# Minibinder variants against a bacterial winged helix-turn-helix regulator

The target is a bacterial winged helix-turn-helix transcriptional regulator.

Target sequence: MNRIAAAKLDPSRAPDLADLGRFLVALGDPIRQGIVMVLSRERLNVGQLAGRFPLSRPAMSHHLKVLADAGLLVRERQGRERVYRLDVKRCRSAVGRLRKFVLDCCAGSACC

Starting binder: MKKDEKKIKKNIKKLIKLIKKMDENAEDDEKFLKYFQKFLIALYKLVKVLKKAGKDPGEFFKKLILDIIAKAAKNQ

The two are predicted to dock like this:
Amino acid sequence: MNRIAAAKLDPSRAPDLADLGRFLVALGDPIRQGIVMVLSRERLNVGQLAGRFPLSRPAMSHHLKVLADAGLLVRERQGRERVYRLDVKRCRSAVGRLRKFVLDCCAGSACC
Amino acid sequence: MKKDEKKIKKNIKKLIKLIKKMDENAEDDEKFLKYFQKFLIALYKLVKVLKKAGKDPGEFFKKLILDIIAKAAKNQ
């Protein structure tokens, strides 16, 4: 039985790992964490989300943009409204990439 | 003695454990989201420790990821 073969990390892959940095930054804020957990269970538009938090609609739109730019949201049309939900698939993919880099870096050694 | 560095390392180890738990449960949405919530809580704790230590969380995460890339590239 083979261990997972050690993946070679090419420096040209820095943009992929920069995306993981954006993922962590986007989720390192307690307001955005709250938004993410609500959207894990519900599909809501900006106004509905702003009503759940002590935020103006422009402030909520800013947080949603940060989350969307980090690849955490799916935006869907519901009539003339845009509704958001958590993109669980992309969350799983980001976690898998983080796990892979931790394994490759640490290789059973004292890395991290 | 650098207490901040010990706290940062402790929180990073906790994040790594939760990353493993989430990945091990990737095919079960309920379990994945349960550990994801725990991961988010731990991530916010690390952010608070970094801010108390006078560090910018964004720059810290960027450097951490780049250091991992550099280490992995050097090994192979």

All structures and binding effects are model predictions, and experiments might show otherwise.

## Ile16 to Tyr, Ile69 to Ala

Binder Ile16, in helix 1, touches target Val102 and Cys112, while Ile69, in helix 3, touches target Leu17. Changing them to Tyr and Ala yields a binder predicted to grip more firmly than the starting design, and it becomes the running best. Tyr16 keeps both partners, and Ala69 adds target Phe101, perhaps because a smaller side chain lets the helix settle closer.

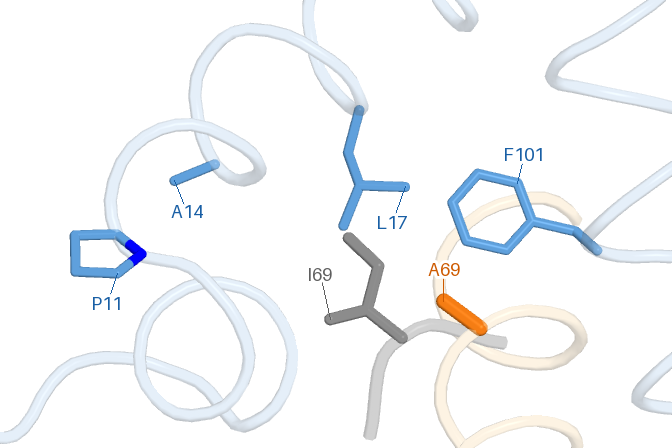
Ile69 to Ala near target Leu17 and Phe101, with the old side chain gray, the new one orange and target residues blue. Here and below, any dashes link polar atoms that lie close in one sampled model; the text counts only contacts that most of the models share.

## Leu33 to Ile, Leu40 to Ile, Phe61 to Leu

In helix 2, Leu33 contacts target Ser40, and Leu40 contacts target Leu27, Gln33 and Met37. Phe61, in helix 3, covers target Leu24 and Val25. With Ile33, Ile40 and Leu61 in place, predicted binding rises, and all three carry forward. Ile33 switches to target Val88, Ile40 adds Val36 but loses a backbone hydrogen bond to Gln33, and Leu61 retains Leu24. Better nonpolar matching may explain the joint gain.

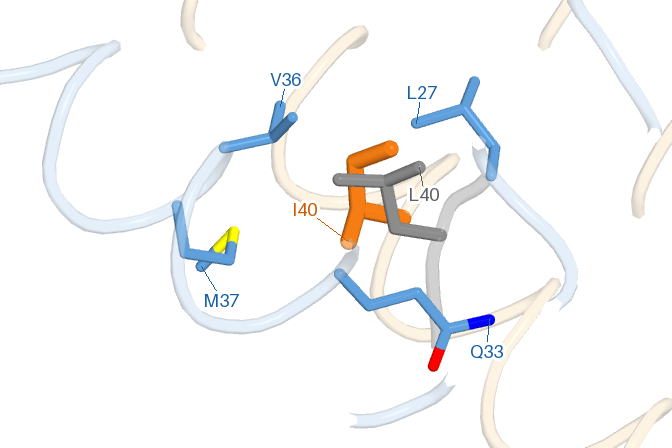
Leu40 to Ile among target Leu27, Gln33, Val36 and Met37.

## Tyr16 to Ile, Tyr44 to Asp

Tyr16 lies against target Val102, Cys111 and Cys112, and Tyr44, in helix 2, against target Pro30. In terms of predicted binding, changing them to Ile and Asp is a step backward from the running best. Ile16 retains only Val102, and Asp44 trades Pro30 for Gln33. Losing either ring's broad surface could be responsible.

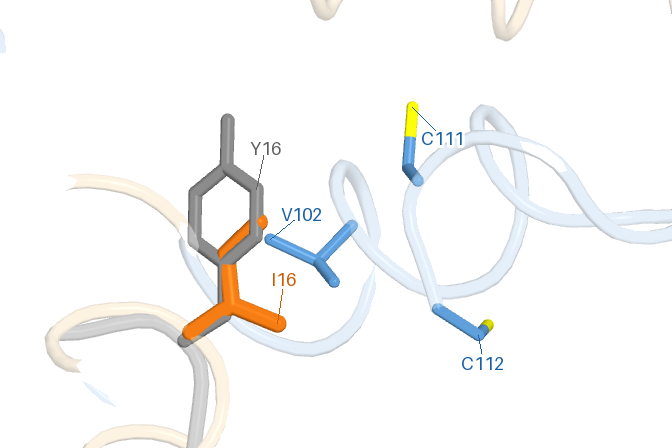
Tyr16 to Ile beside target Val102, Cys111 and Cys112.

## Asp23 to Ser, Leu43 to Ala

Asp23, in helix 1, forms a salt bridge with target Arg99, and Leu43, in helix 2, meets target Leu27. Ser and Ala at these positions: a much worse binder by prediction. Ser23 still touches Arg99 but lacks a charge, and Ala43 only grazes target Gln33. Both losses plausibly contribute.

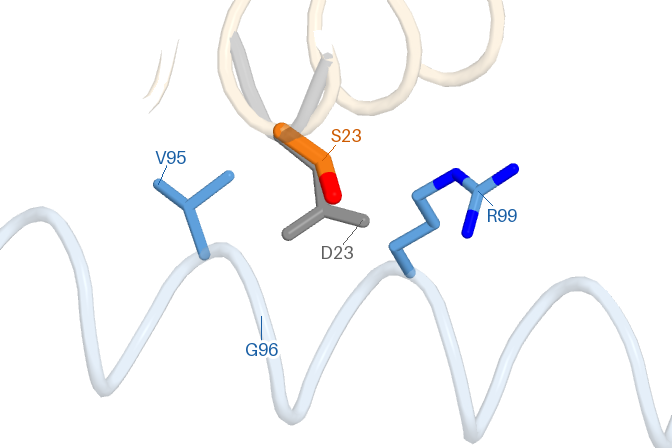
Asp23 to Ser near target Val95, Gly96 and Arg99.

## Gly58 to Phe, Ala72 to Asn

In helix 3, Gly58 skims target Val25, and Ala72 rests on target Phe101 and Asp104. Where Phe and Asn replace them, predicted affinity drops sharply. Phe58 reaches target Gly28, but Asn72 loses Asp104, and binder Leu61 and Ala69 also shed contacts. Added bulk may unseat the helix.

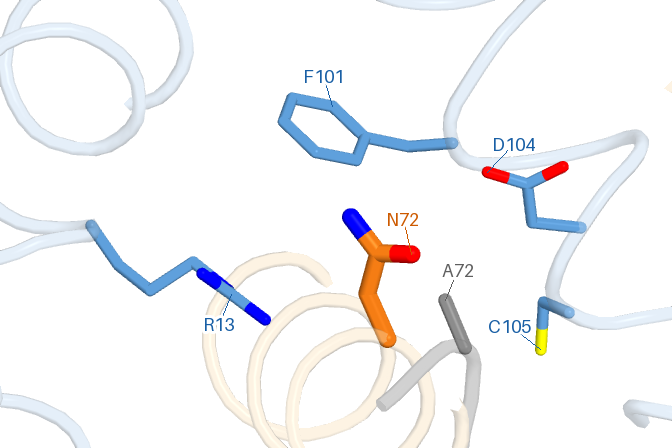
Ala72 to Asn near target Phe101, Asp104 and Cys105.

## Tyr16 to Ile, Ala26 to Trp

Tyr16 contacts target Val102, Cys111 and Cys112, while loop residue Ala26 touches target Arg92 and makes a backbone hydrogen bond with it. With Ile16 and Trp26 installed, the binder is expected to be far inferior. Trp26 keeps that bond and adds target Val95 and Gly96, while Ile16 loses both cysteines. The contacts do not fully explain so large a decline.

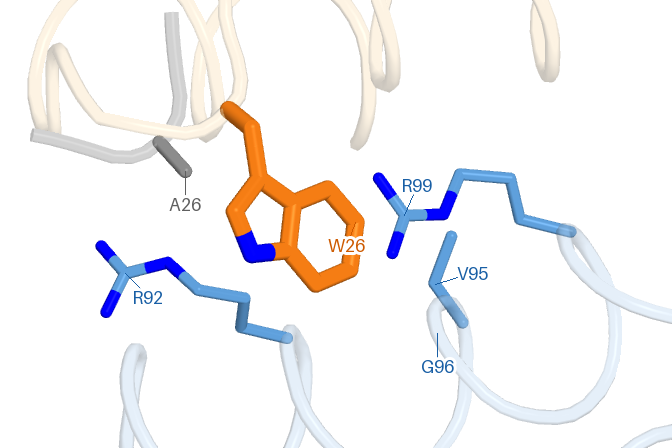
Ala26 to Trp beside target Arg92, Val95, Gly96 and Arg99.

## Ala26 to Ile, Phe36 to Lys

Ala26 adjoins target Arg92, and Phe36, in helix 2, sits among target Val36, Leu86 and Cys91. Changing them to Ile and Lys yields a binder predicted to grip far less firmly than the running best. No reliable complex emerges, so the new contacts are unknown. Burying a charge in a nonpolar pocket is a plausible cause, although Ile26 may contribute.

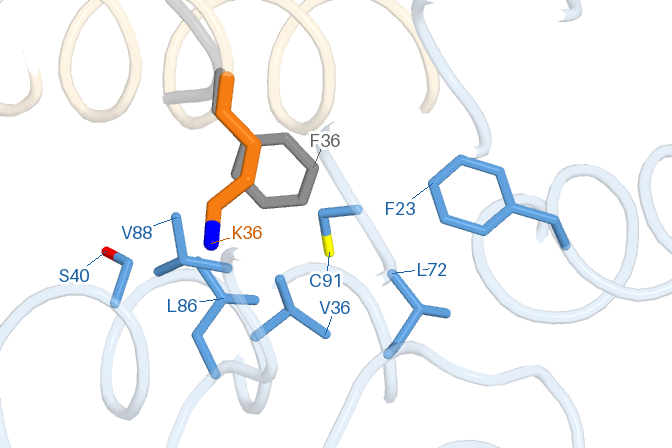
Phe36 to Lys, overlaid on the earlier design's pose, near target Val36, Leu86 and Cys91.

## Tyr16 to Leu, Ala69 to Ile, Ala72 to Val

Tyr16 meets target Val102, Cys111 and Cys112. Both alanines touch target Phe101, with Ala69 also on Leu17 and Ala72 on Asp104. With Leu16, Ile69 and Val72 in place, modelled binding falls. Leu16 misses the cysteines, and although Val72 gains target Cys105, neither enlarged residue retains Phe101. This face of helix 3 may need small side chains.

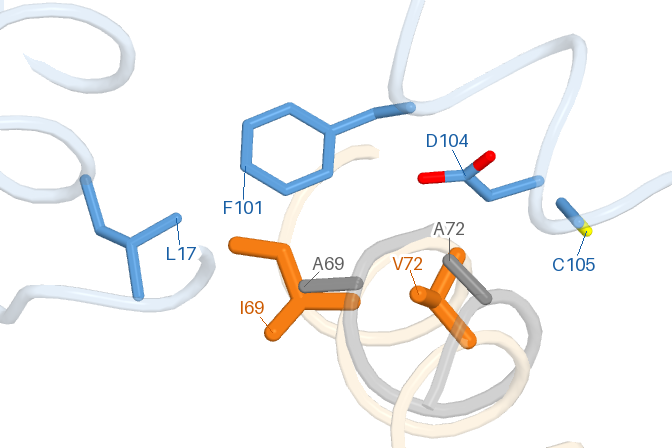
Ala72 to Val and Ala69 to Ile near target Leu17, Phe101, Asp104 and Cys105.

## Tyr16 to Ile, Ile19 to Val, Phe36 to Met

In helix 1, Tyr16 covers target Val102, Cys111 and Cys112, and Ile19 meets target Leu98 and Arg99. Phe36 contacts target Val36, Leu86 and Cys91. For predicted binding, substituting Ile, Val and Met is a setback from the running best. Val19 keeps its partners, but Ile16 loses Cys111 and Met36 loses Val36, suggesting that smaller hydrophobic residues underfill these sites.

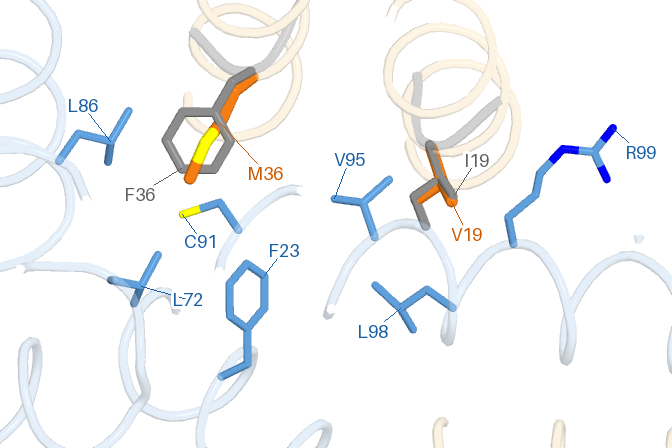
Phe36 to Met and Ile19 to Val near target Leu86, Cys91, Leu98 and Arg99.

## Leu43 to Tyr, Leu61 to Gln

Leu43 and Leu61 touch target Leu27 and Leu24, respectively. Tyr and Gln in their place: a much weaker predicted binder. Tyr43 adds target Gly28 and a hydrogen bond to the Leu24 backbone, while Gln61 lies on Leu24 and Val25. Binder Ala69 loses its partners, so crowding or a poorly matched amide may displace helix 3.

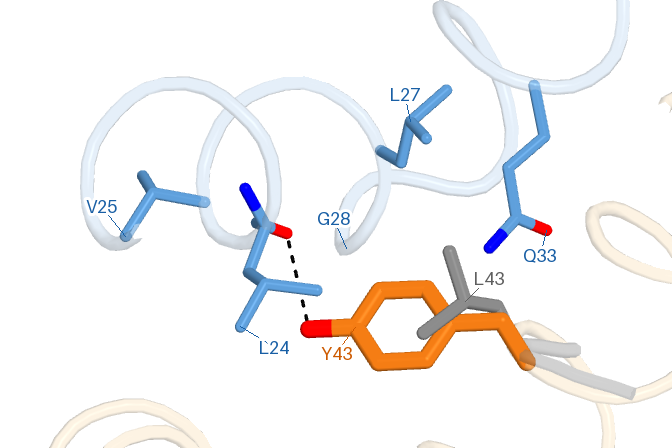
Leu43 to Tyr beside target Leu24, Leu27 and Gly28.

## Ile19 to Met, Ala72 to Met

Ile19 contacts target Leu98 and Arg99, and Ala72 contacts target Phe101 and Asp104. Where both become Met, computed affinity falls steeply. Met19 adds target Val95, but Met72 finds no lasting partner, and binder Asn75 loses its hydrogen bond to the Asp104 backbone. Position 72 again appears short of room.

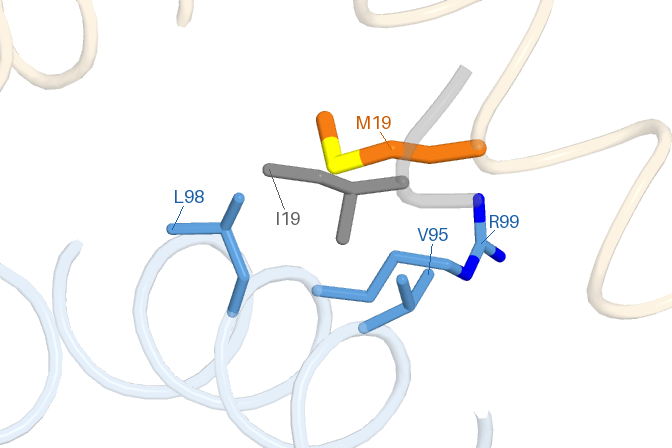
Ile19 to Met beside target Val95, Leu98 and Arg99.

## Ile33 to Asn, Leu66 to Tyr

Ile33 touches target Val88, whereas Leu66, in helix 3, has no consistent target contact. With Asn33 and Tyr66 installed, the binder is predicted to be inferior. Tyr66 reaches target Leu17, but Asn33 leaves Val88 and only brushes Ser40 and Leu86. The lost hydrophobic contact may outweigh the new one.

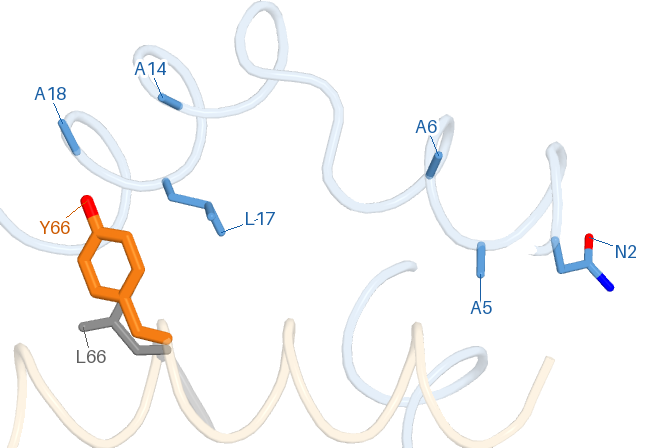
Leu66 to Tyr near target Ala6, Ala14 and Leu17.

## Ile33 to Thr, Leu43 to Val

Ile33 and Leu43 meet target Val88 and Leu27, respectively. Changing them to Thr and Val yields a binder expected to hold much less firmly than the running best. Thr33 gives up Val88, while Val43 still reaches Leu27. Polarity at 33 or a shorter, β-branched residue at 43 could weaken the fit of helix 2.

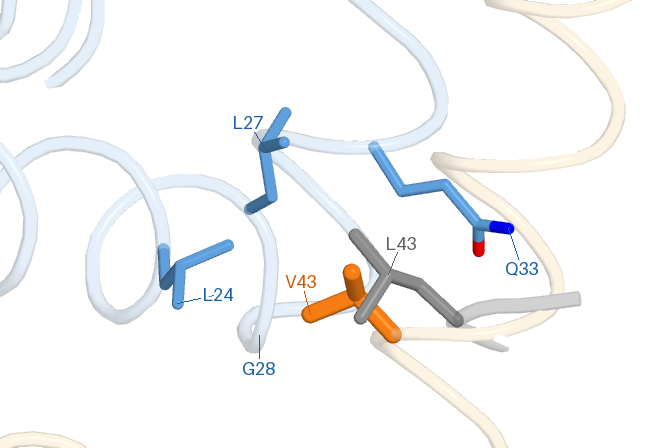
Leu43 to Val near target Leu24, Leu27 and Gly28.

## Phe32 to His, Leu61 to Ala

Phe32, in helix 2, nestles among target Val88, Cys91, Arg92 and Val95, and Leu61 touches target Leu24. With His32 and Ala61 in place, predicted binding plunges. The variant has no dependable modelled position on the target, possibly because one hydrophobic anchor turns polar while another is cut short.

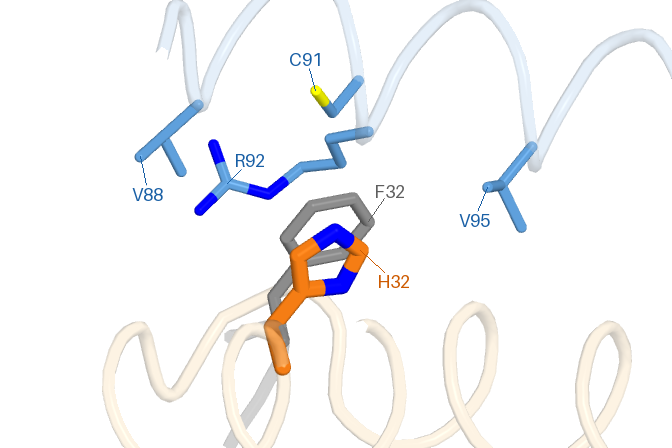
Phe32 to His near target Val88, Cys91, Arg92 and Val95.

## Ile65 to Pro, Asp67 to Ile

In helix 3, Ile65 touches target Leu20, and Asp67 has no persistent partner. In terms of predicted binding, changing them to Pro and Ile improves on the running best, and both carry forward. The binder shifts on the target: Pro65 contacts target Leu17, Leu20, Leu24, Leu98 and Phe101, and Ile67 reaches Ala6. Binder Leu64 and Leu66 also gain contacts, although Tyr16 loses target Cys112. Proline usually disrupts helices, but here it may reshape helix 3 to suit a hydrophobic patch.

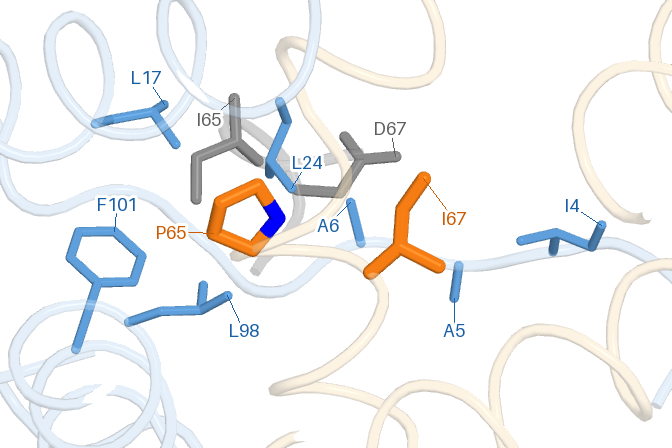
Ile65 to Pro and Asp67 to Ile near target Ala6, Leu17, Leu24, Leu98 and Phe101.

## Asp29 to Ser, Ala69 to Leu

Loop residue Asp29 forms a salt bridge with target Arg92, and Ala69 now faces target Val102 and Cys105. Ser and Leu here: a worse predicted binder. Ser29 offers Arg92 only a hydrogen bond. Leu69 adds target Phe101, but binder Ala73 loses target Cys106, so both the missing charge and crowding may matter.

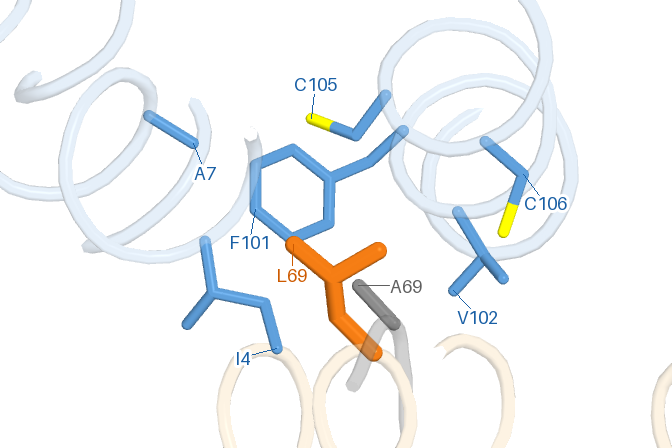
Ala69 to Leu near target Phe101, Val102, Cys105 and Cys106.

## The resulting design

The best design overall carries Tyr16, Ile33, Ile40, Leu61, Pro65, Ile67 and Ala69. It is predicted to bind far better than the start, with a confidently modelled interface.

Final binder: MKKDEKKIKKNIKKLYKLIKKMDENAEDDEKFIKYFQKFIIALYKLVKVLKKAGKDPGEFLKKLPLIIAAKAAKNQ

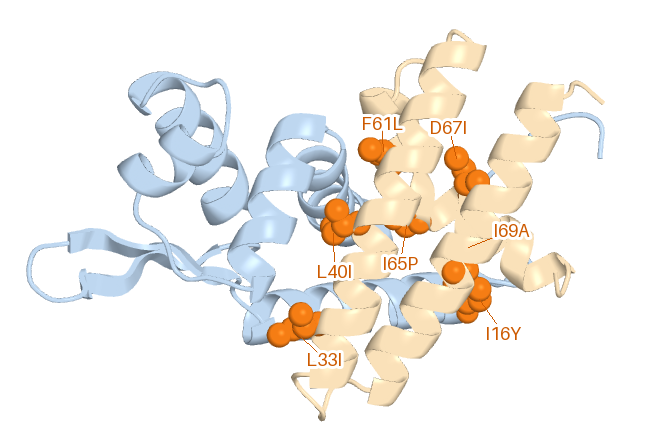
The final complex, with the target pale blue, the binder pale orange and side chains that differ from the start as orange spheres.

## What the target wants from a binder

Every variant combines changes, so single-position preferences are inferred. The predictions favor a hydrophobic helix 2: Phe32 and Phe36 around target Cys91, Ile33 on Val88, Ile40 by Val36 and Met37, Leu43 on Leu27, and Tyr44 on Pro30. In helix 1, they favor Tyr16 on target Val102 and Ile19 on Leu98. Acidic residues at 23 and 29 complement target Arg99 and Arg92.

In helix 3, the predictions favor Leu61 on target Leu24, Pro65 paired with Ile67 to engage the patch around target Leu17 and Phe101 and nearby Ala6, and a small residue at 69. They disfavor polar replacements for the hydrophobic anchors, resizing Leu43, and enlarging Ala26 or, at least before the binder shifts, Ala72. A side chain that gains contacts does not by itself ensure better predicted binding.